Client: My starting design is a nanobody against an NAD(P)-dependent oxidoreductase from Actinomycetes. How does it sit?

Target: MANGLAKAGVSRLVWVGLASLVATEDGTPLMDTPGYPQEYRGFFLAHAAAVEVFANSELDWVSIAPAGDFEHENPERTGTYRVVPASADSRISYADLALALIDEIDEPRHHQALLGIAPE

Starting nanobody: QVQLVESGGGLVQAGGSLRLSCAASERTSSIKVMGWFRQAPGKEREFVAAIIIIVGVADYADSVKGRFTISRDNNKNTISLQMNSLKPEDTAVYYCAAGSNPLDYRLSEEYDHWGQGTQVTVSS

A model of the two together, with the target as the first chain:
């Protein structure tokens, strides 16, 4: 997959990732922290393996994920975001996450990293 | 060529702790997973723990969950295994391994590089 994208002329890969894979403040992935729900761990492990495949140095990649989860009740765009370590209690709207995604597409600032995104 | 060197083995009383380290001679993009296997006398080599290198997610054999913790230091091409609440049945030669297939990390045949092993002995 990664080699095929490079052969087609694609050099920047930006995608919406899983909060479960984002490192907390101490460097531990969120899914490995105490109390994190383990129901879908197999699914999260498969995504982790996929990241390892795409983390080839041939692509300039970045993963954009909520630092914790999406906000479902009042998902209003605030127009702001911060890049922060993962935290299970963090919430962000889809619209605000999309700002980070668009920014990294238009003006790459982060490279070869799994980002957690939260409101300012 | 990648060479793996284990350290930290030894003799410890049941209930005690040991920390194993494994240093890789170089980091390459082909190494996507590193882990620990062990082999007791007369038994097959068995999976202990693995860590997916870039993401840092870890997995463990059921027999060691909650007692062992694998960690990585990518700057030094090193993984560690913190072994707490050790039991006599943990007695074995522990091997560090590195491989390119993060999906089948429990299978020893999926690992391309192996250390020489370090002995861990847990006395009752």

Consultant: Structures and binding outcomes here are all computer predictions, with nothing measured. Numbering runs sequentially along each chain, without an antibody scheme.

The binder lies against a target helix bearing Ala48, Ala49, Val51 and Glu52. In CDR2, Ile54 and Val55 hydrogen-bond through their backbones to target Glu52, Val57 rests on target Pro29, Met31 and Leu45, and the Ala58 backbone bonds to target Asp32 and Arg41. CDR1 contributes Lys32 against target Glu52, while Pro102 and Leu103 of CDR3 cover target Ala49.

Client: Before I order L103F, which replaces that leucine on target Ala49, is it predicted to hurt binding?

Consultant: No, it is predicted to help, and this variant becomes the working design. Phe103 covers target Ala49 and Ala50, while binder Ile52 and Pro102 pick up contacts with the same helix. Alanines leave a low, nonpolar surface that probably suits a broad ring.

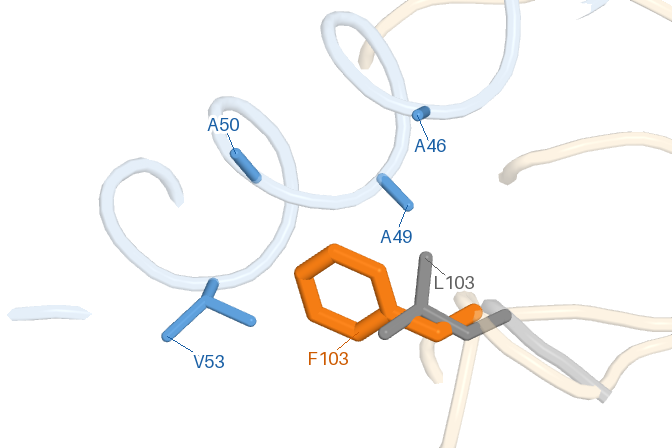
L103F beside target Ala49 and Ala50, with the old side chain gray, the new one orange and target residues blue. Dashes in these pictures mark polar contacts in a single prediction; the discussion ignores those that don't recur across predictions.

Client: Binder Ile53 only grazes target Glu52. Is I53P likely to gain or lose affinity?

Consultant: Likely to lose it, so Ile53 stays. Proline makes closer contact with target Glu52, but binder Val55 loses its backbone hydrogen bond to that residue. Proline's rigid ring may bend the loop away from a good bonding geometry.

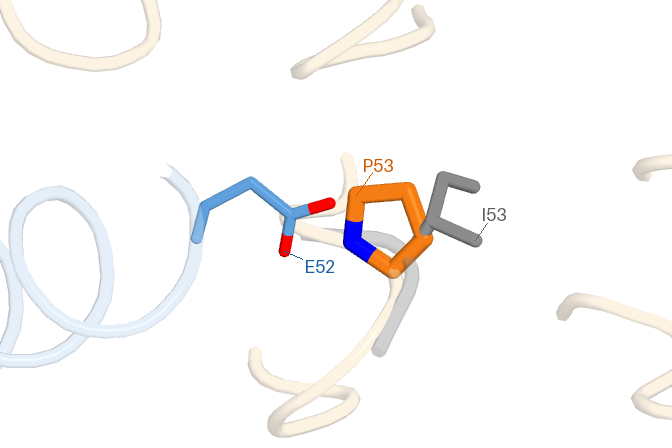
I53P beside target Glu52.

Client: Binder Ser29 just brushes target Asn56. Which direction does predicted binding move with S29F?

Consultant: Upward, so Phe29 joins the working design. Its ring lies across target Asn56, Ser57 and Glu58, and binder Ile31 and Lys32 gain hydrogen bonds to target Asn56. The larger side chain seems to anchor CDR1 on a loop that serine could hardly reach.

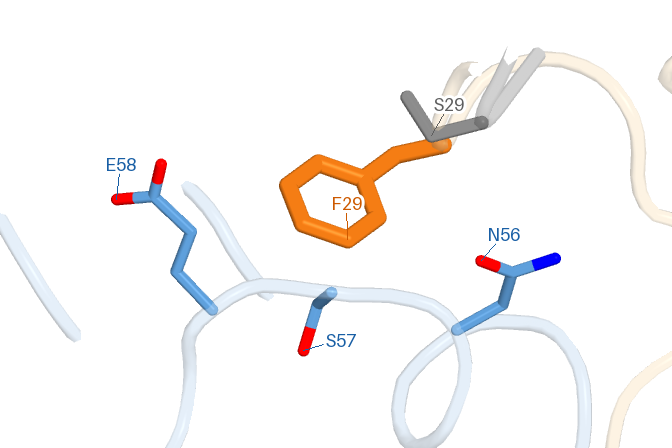
S29F with target Asn56, Ser57 and Glu58.

Client: In what direction, if any, would F29K/I54M/V57Y move predicted binding? Phe29 covers that loop, Ile54 touches target Glu52, Ala55, Asn56 and Trp61, and Val57 meets target Pro29, Met31 and Ala48.

Consultant: Sharply downward, and the variant is dropped. Tyr57 adds contacts, including a hydrogen bond to the target Leu21 backbone. But Lys29 hardly reaches the loop, the CDR1 bonds to target Asn56 vanish, and Met54 keeps only target Glu52. Those losses probably outweigh the gain, though no single mutation can be blamed.

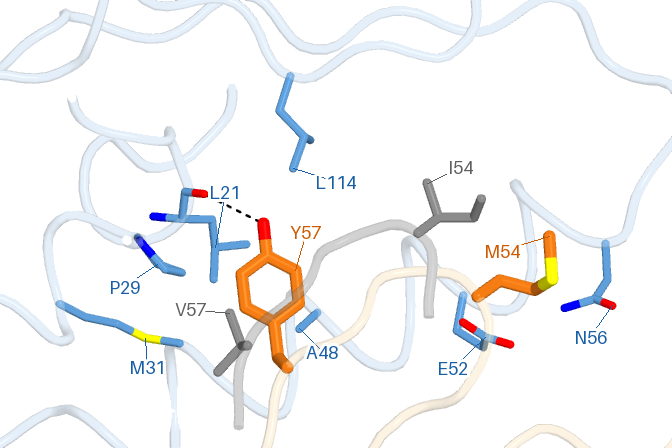
V57Y and I54M among target Leu21, Pro29, Met31, Glu52 and Asn56.

Client: Binder Val55 nestles among target Leu21, Ala48, Val51 and Glu52. Is V55T expected to make the binder stickier?

Consultant: No, far less sticky in the prediction, so valine stays. Thr55 keeps the nonpolar neighbors but loses the backbone bond to target Glu52, and binder Lys32 loses its bond to target Asn56. New backbone bonds form at binder Phe29 and Ile53. In this design, the hydroxyl may sit in greasy surroundings without a partner.

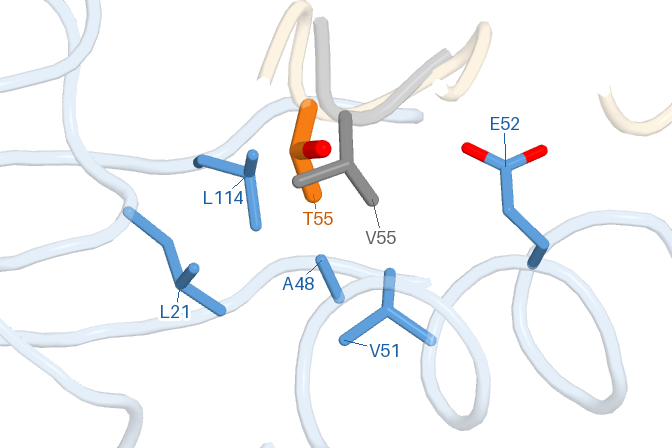
V55T among target Leu21, Ala48, Val51, Glu52 and Leu114.

Client: Binder Pro102 rests on target Ala49 and Glu52. In the model, does P102L tighten or loosen the complex?

Consultant: It loosens the modelled complex greatly, and we keep proline. No reliable pose emerges, so there are no new contacts to interpret. Proline's compact ring may both fit the helix and hold CDR3 in shape.

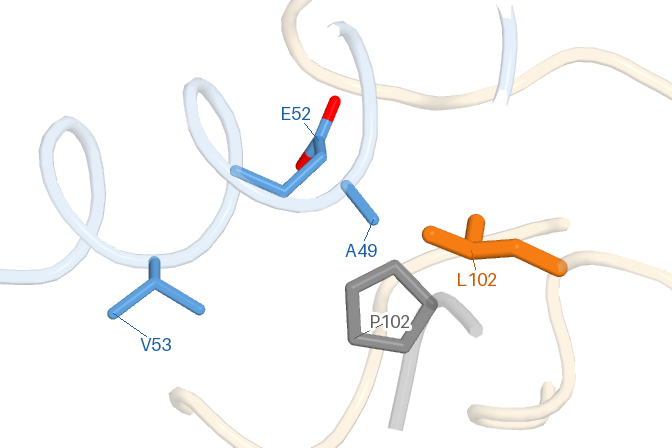
P102L near target Ala49, Glu52 and Val53.

Client: Ile52 contacts target Ala48, Ala49 and Glu52, Gly56 skims target Pro29 and Asp32, and Asp59 touches target Leu45. Before I order I52R/G56F/D59V, should I expect it to hurt binding?

Consultant: Yes, predicted binding suffers badly, and none of these is kept. The model cannot place this variant with confidence. A charge over the alanines or a ring replacing glycine could be disruptive, but their effects cannot be separated.

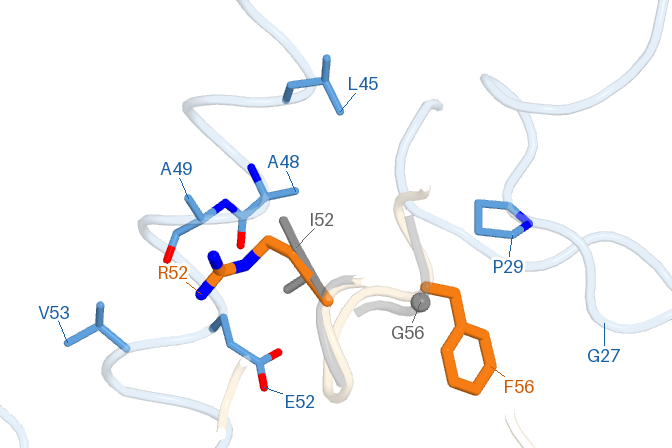
I52R and G56F laid onto the earlier design's pose, near target Pro29, Ala48, Ala49 and Glu52.

Client: Assess the likely affinity of F29Y/K32S/V55T. Phe29 and Val55 sit as before, while Lys32 touches target Glu52 and Val53 and bonds to the target Asn56 backbone.

Consultant: A large loss is likely, so the working design stands. Tyr29 preserves the loop contacts and Ser32 bonds to target Asn56, but Thr55 retains only target Ala48. Threonine is the natural suspect, since V55T alone is also predicted to be costly in this design.

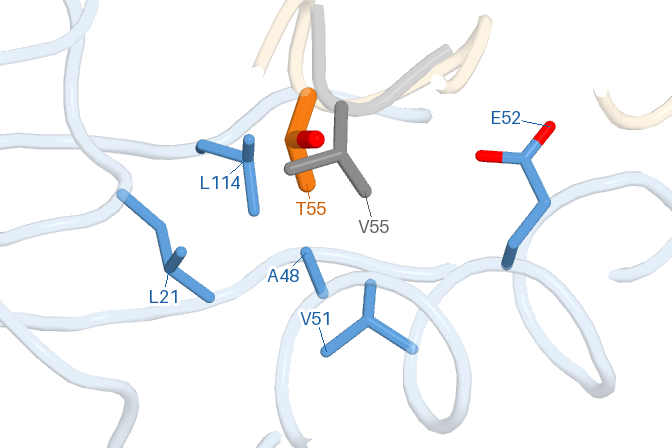
V55T with target Leu21, Ala48, Val51 and Glu52.

Client: Which way does predicted binding go with F29S/V55M/V57L? That changes the ring on the target Asn56 loop and the valines by target Val51 and Met31.

Consultant: Steeply downward, so we leave it behind. Met55 and Leu57 both find nonpolar partners, but Ser29 has no lasting contact. CDR1 loses its bonds to target Asn56, and binder Ala58 its bond to target Asp32. Undoing S29F probably explains part of the drop.

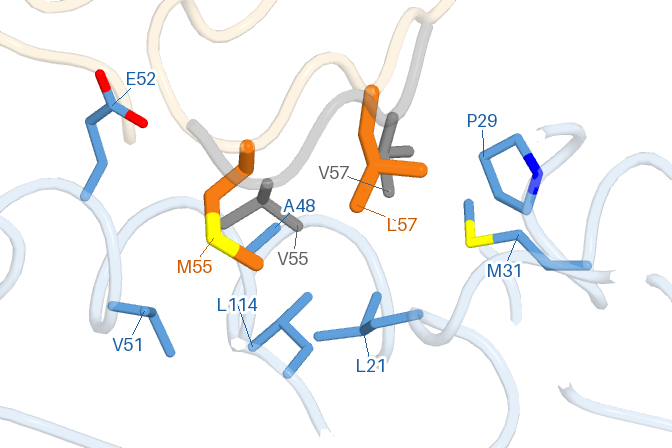
V55M and V57L among target Leu21, Pro29, Met31, Val51 and Leu114.

Client: Would F29L/I31L/V57A move predicted binding in any direction? Phe29 spans the target loop, the Ile31 backbone bonds to target Asn56, and Val57 touches target Pro29, Met31 and Ala48.

Consultant: Far downward, and nothing carries forward. Leu29 holds only target Asn56, Leu31 loses the bond, and Ala57 reaches only target Met31. The chemistry stays nonpolar, so poorer coverage at both ends of the site is a plausible cause.

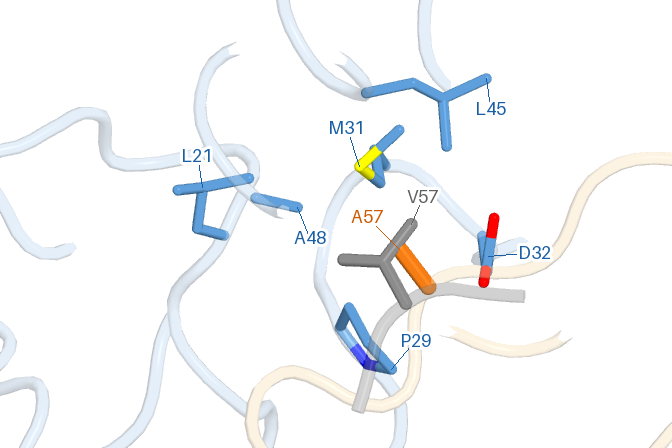
V57A near target Pro29, Met31 and Ala48.

Client: Does K32N/I52F/Y105H make the modelled binder stickier? Lys32 meets target Glu52, Val53 and Asn56, Ile52 lies on target Ala48, Ala49 and Glu52, and Tyr105 grazes target Leu45.

Consultant: Yes, stickier by prediction, and all three enter the working design. Asn32 hydrogen-bonds to target Asn56, Phe52 covers the same residues as isoleucine, and His105 makes no persistent contact. Binder Phe29 and Ile53 gain backbone bonds to target Asn56 and Glu52, respectively. A short amide and a flat ring may seat the loops better, but the credit belongs to the set.

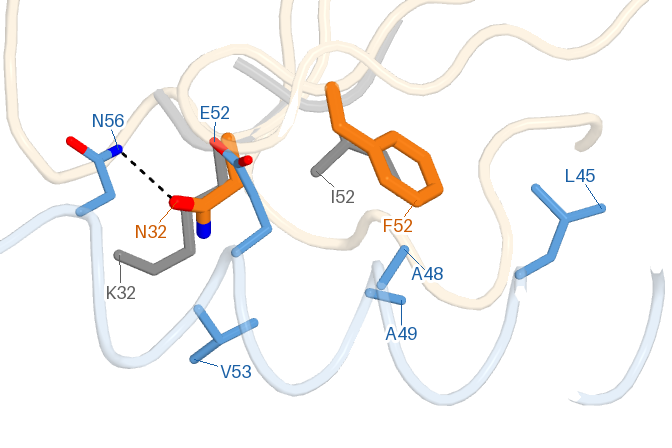
I52F and K32N with target Ala48, Ala49, Glu52 and Asn56.

Client: Val57 still lies by target Pro29 and Met31, Ala58 bonds to target Asp32 and Arg41, and Pro102 touches target Ala49, Glu52 and Val53. Does V57Y/A58Y/P102Y tighten or loosen the modelled complex?

Consultant: It loosens it severely in the model and is set aside. There is no trustworthy pose. The tyrosines may crowd the interface, and losing Pro102 is suspect given the P102L prediction.

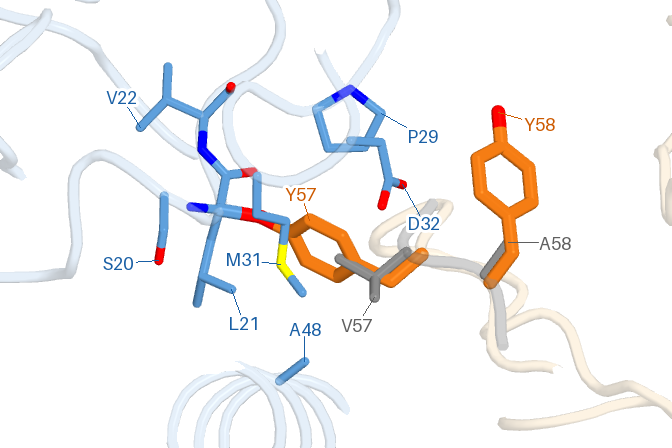
V57Y and A58Y near target Leu21, Pro29, Met31 and Asp32.

Client: Before F29N/A58W/F103Y goes on the order sheet, is it predicted to hurt? Phe29 and Ala58 sit as before, and Phe103 covers target Ala49 and Ala50.

Consultant: Yes, predicted binding suffers, so I would leave it off. Trp58 keeps the backbone bonds and adds packing and a hydrogen bond with target Asp32. Tyr103 trades target Ala50 for Ala46, while Asn29 only skims the loop. Losing the ring at binder position 29 may outweigh whatever tryptophan offers.

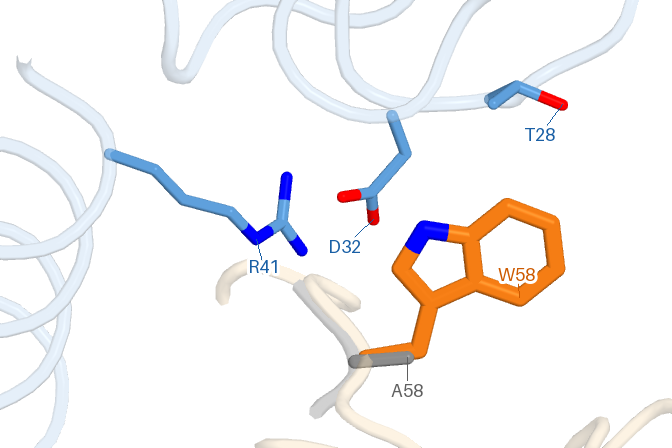
A58W with target Thr28, Asp32 and Arg41.

Client: In the current working design, Val55 touches target Leu21, Val51 and Glu52. Is V55T likely to gain or lose affinity here?

Consultant: Likely neither, and we stay with Val55. This time Thr55 keeps the backbone bond to target Glu52 and adds a side-chain bond to it, while touching target Ala48, Val51 and Leu114. Having a partner may offset the cost of burying the hydroxyl. The same mutation can fare very differently once its neighbors change.

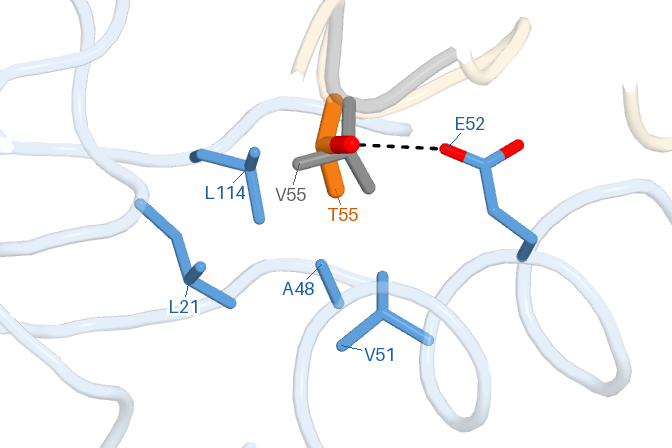
V55T beside target Ala48, Val51, Glu52 and Leu114.

Client: Which direction does predicted binding take with F29T/F52G/G56L? The rings cover the target's Asn56 loop and helix alanines, and Gly56 lies lightly against target Pro29 and Asp32.

Consultant: Strongly downward, so the working design is unchanged. Thr29 and Gly52 make only glancing contact, and Leu56 gains nothing over glycine. Removing both rings probably strips away too much packing surface.

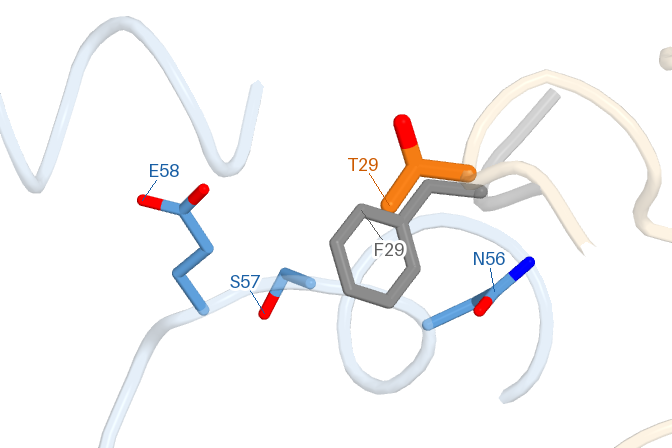
F29T beside target Asn56, Ser57 and Glu58.

Client: Binder Glu109 has no stable contact with the target. In what direction, if any, would E109R move predicted binding?

Consultant: It stays essentially put, and Glu109 remains. Arg109 finds no partner either, so this CDR3 position is probably too remote for a charge reversal to matter.

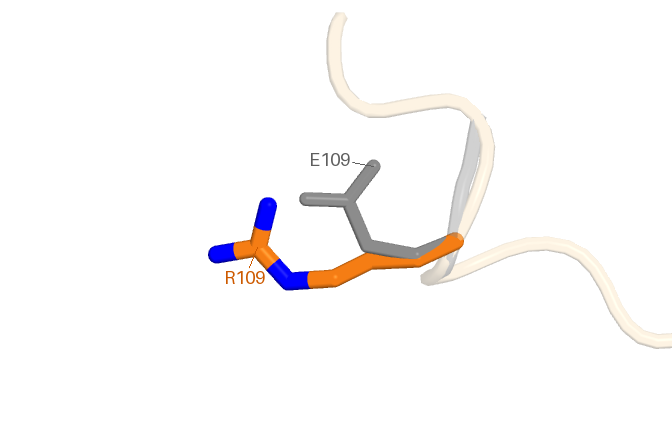
E109R, with no target residue close enough to be drawn.

Client: Binder Ile54 sits against target Glu52, Ala55, Asn56 and Trp61. Is I54R predicted to be stickier?

Consultant: No, much less sticky in the model, so isoleucine stays. Arg54 forms a salt bridge with target Glu52 and a hydrogen bond with target Asn56, but gives up target Trp61. Binder Phe29 also loses its packing, and binder Lys65 comes near the like-charged target Arg41. The new polar bonds apparently cannot repay the lost nonpolar fit.

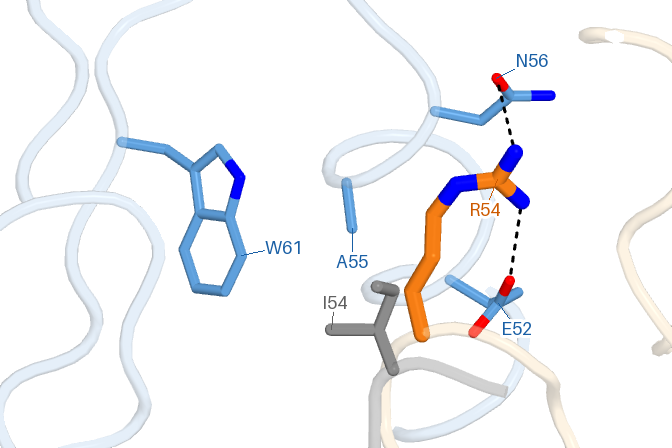
I54R with target Glu52, Ala55, Asn56 and Trp61.

Client: Binder Phe52 lies over target Ala48, Ala49 and Glu52. In the model, does F52W tighten or loosen the complex?

Consultant: It loosens the modelled complex, and Phe52 is retained. Trp52 reaches target Leu45 but leaves target Ala48, suggesting that the larger ring cannot settle into the same place.

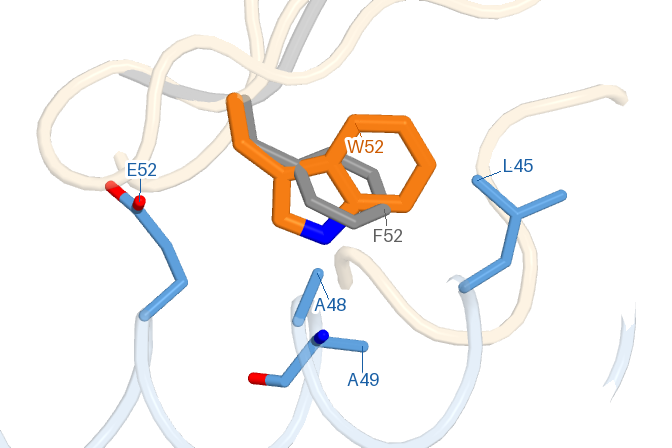
F52W with target Leu45, Ala48, Ala49 and Glu52.

Client: Which design comes out best overall?

Consultant: The one carrying S29F/K32N/I52F/L103F/Y105H. Its predicted binding is far better than the starting design's, and its interface is modelled with confidence.

Final nanobody: QVQLVESGGGLVQAGGSLRLSCAASERTFSINVMGWFRQAPGKEREFVAAIFIIVGVADYADSVKGRFTISRDNNKNTISLQMNSLKPEDTAVYYCAAGSNPFDHRLSEEYDHWGQGTQVTVSS

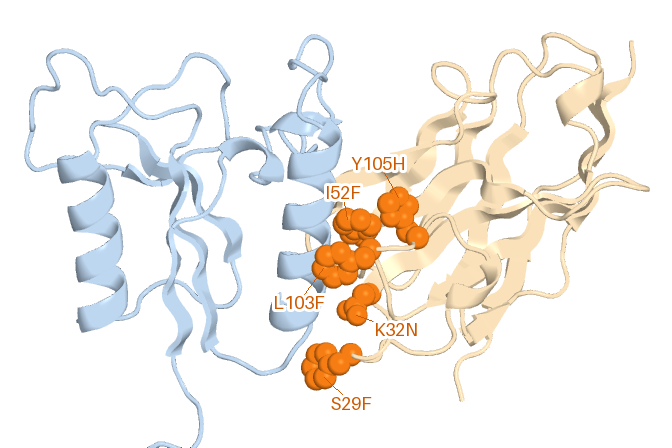
The whole final complex, with the target pale blue, the binder pale orange and side chains that differ from the start as orange spheres.

Client: So what does this target want from a binder?

Consultant: The predictions favor nonpolar cover along its alanine-rich helix, secured by hydrogen bonds to target Glu52 and Asn56. The clearest gains are Phe103 over target Ala49 and Ala50, and Phe29 across the target Asn56 loop. Ile54 should reach target Trp61, and compact Pro102 should stay against the helix. Phe52 and Asn32 are favored too, though only as part of a set.

In CDR2, the predictions favor preserving the backbone bonds from binder positions 53 to 55 to target Glu52, and from Ala58 to target Asp32 and Arg41. Valine suits the nonpolar surroundings of positions 55 and 57. Threonine at 55 appears tolerable only when it bonds to target Glu52.

They argue against proline at binder position 53, tryptophan at 52, leucine at 102 and arginine at 54, even with its salt bridge. Every variant that removes the aromatic ring at 29 is also predicted to bind worse, though each carries other mutations. Here, extra contacts seem to help only when the existing packing and backbone bonds largely survive.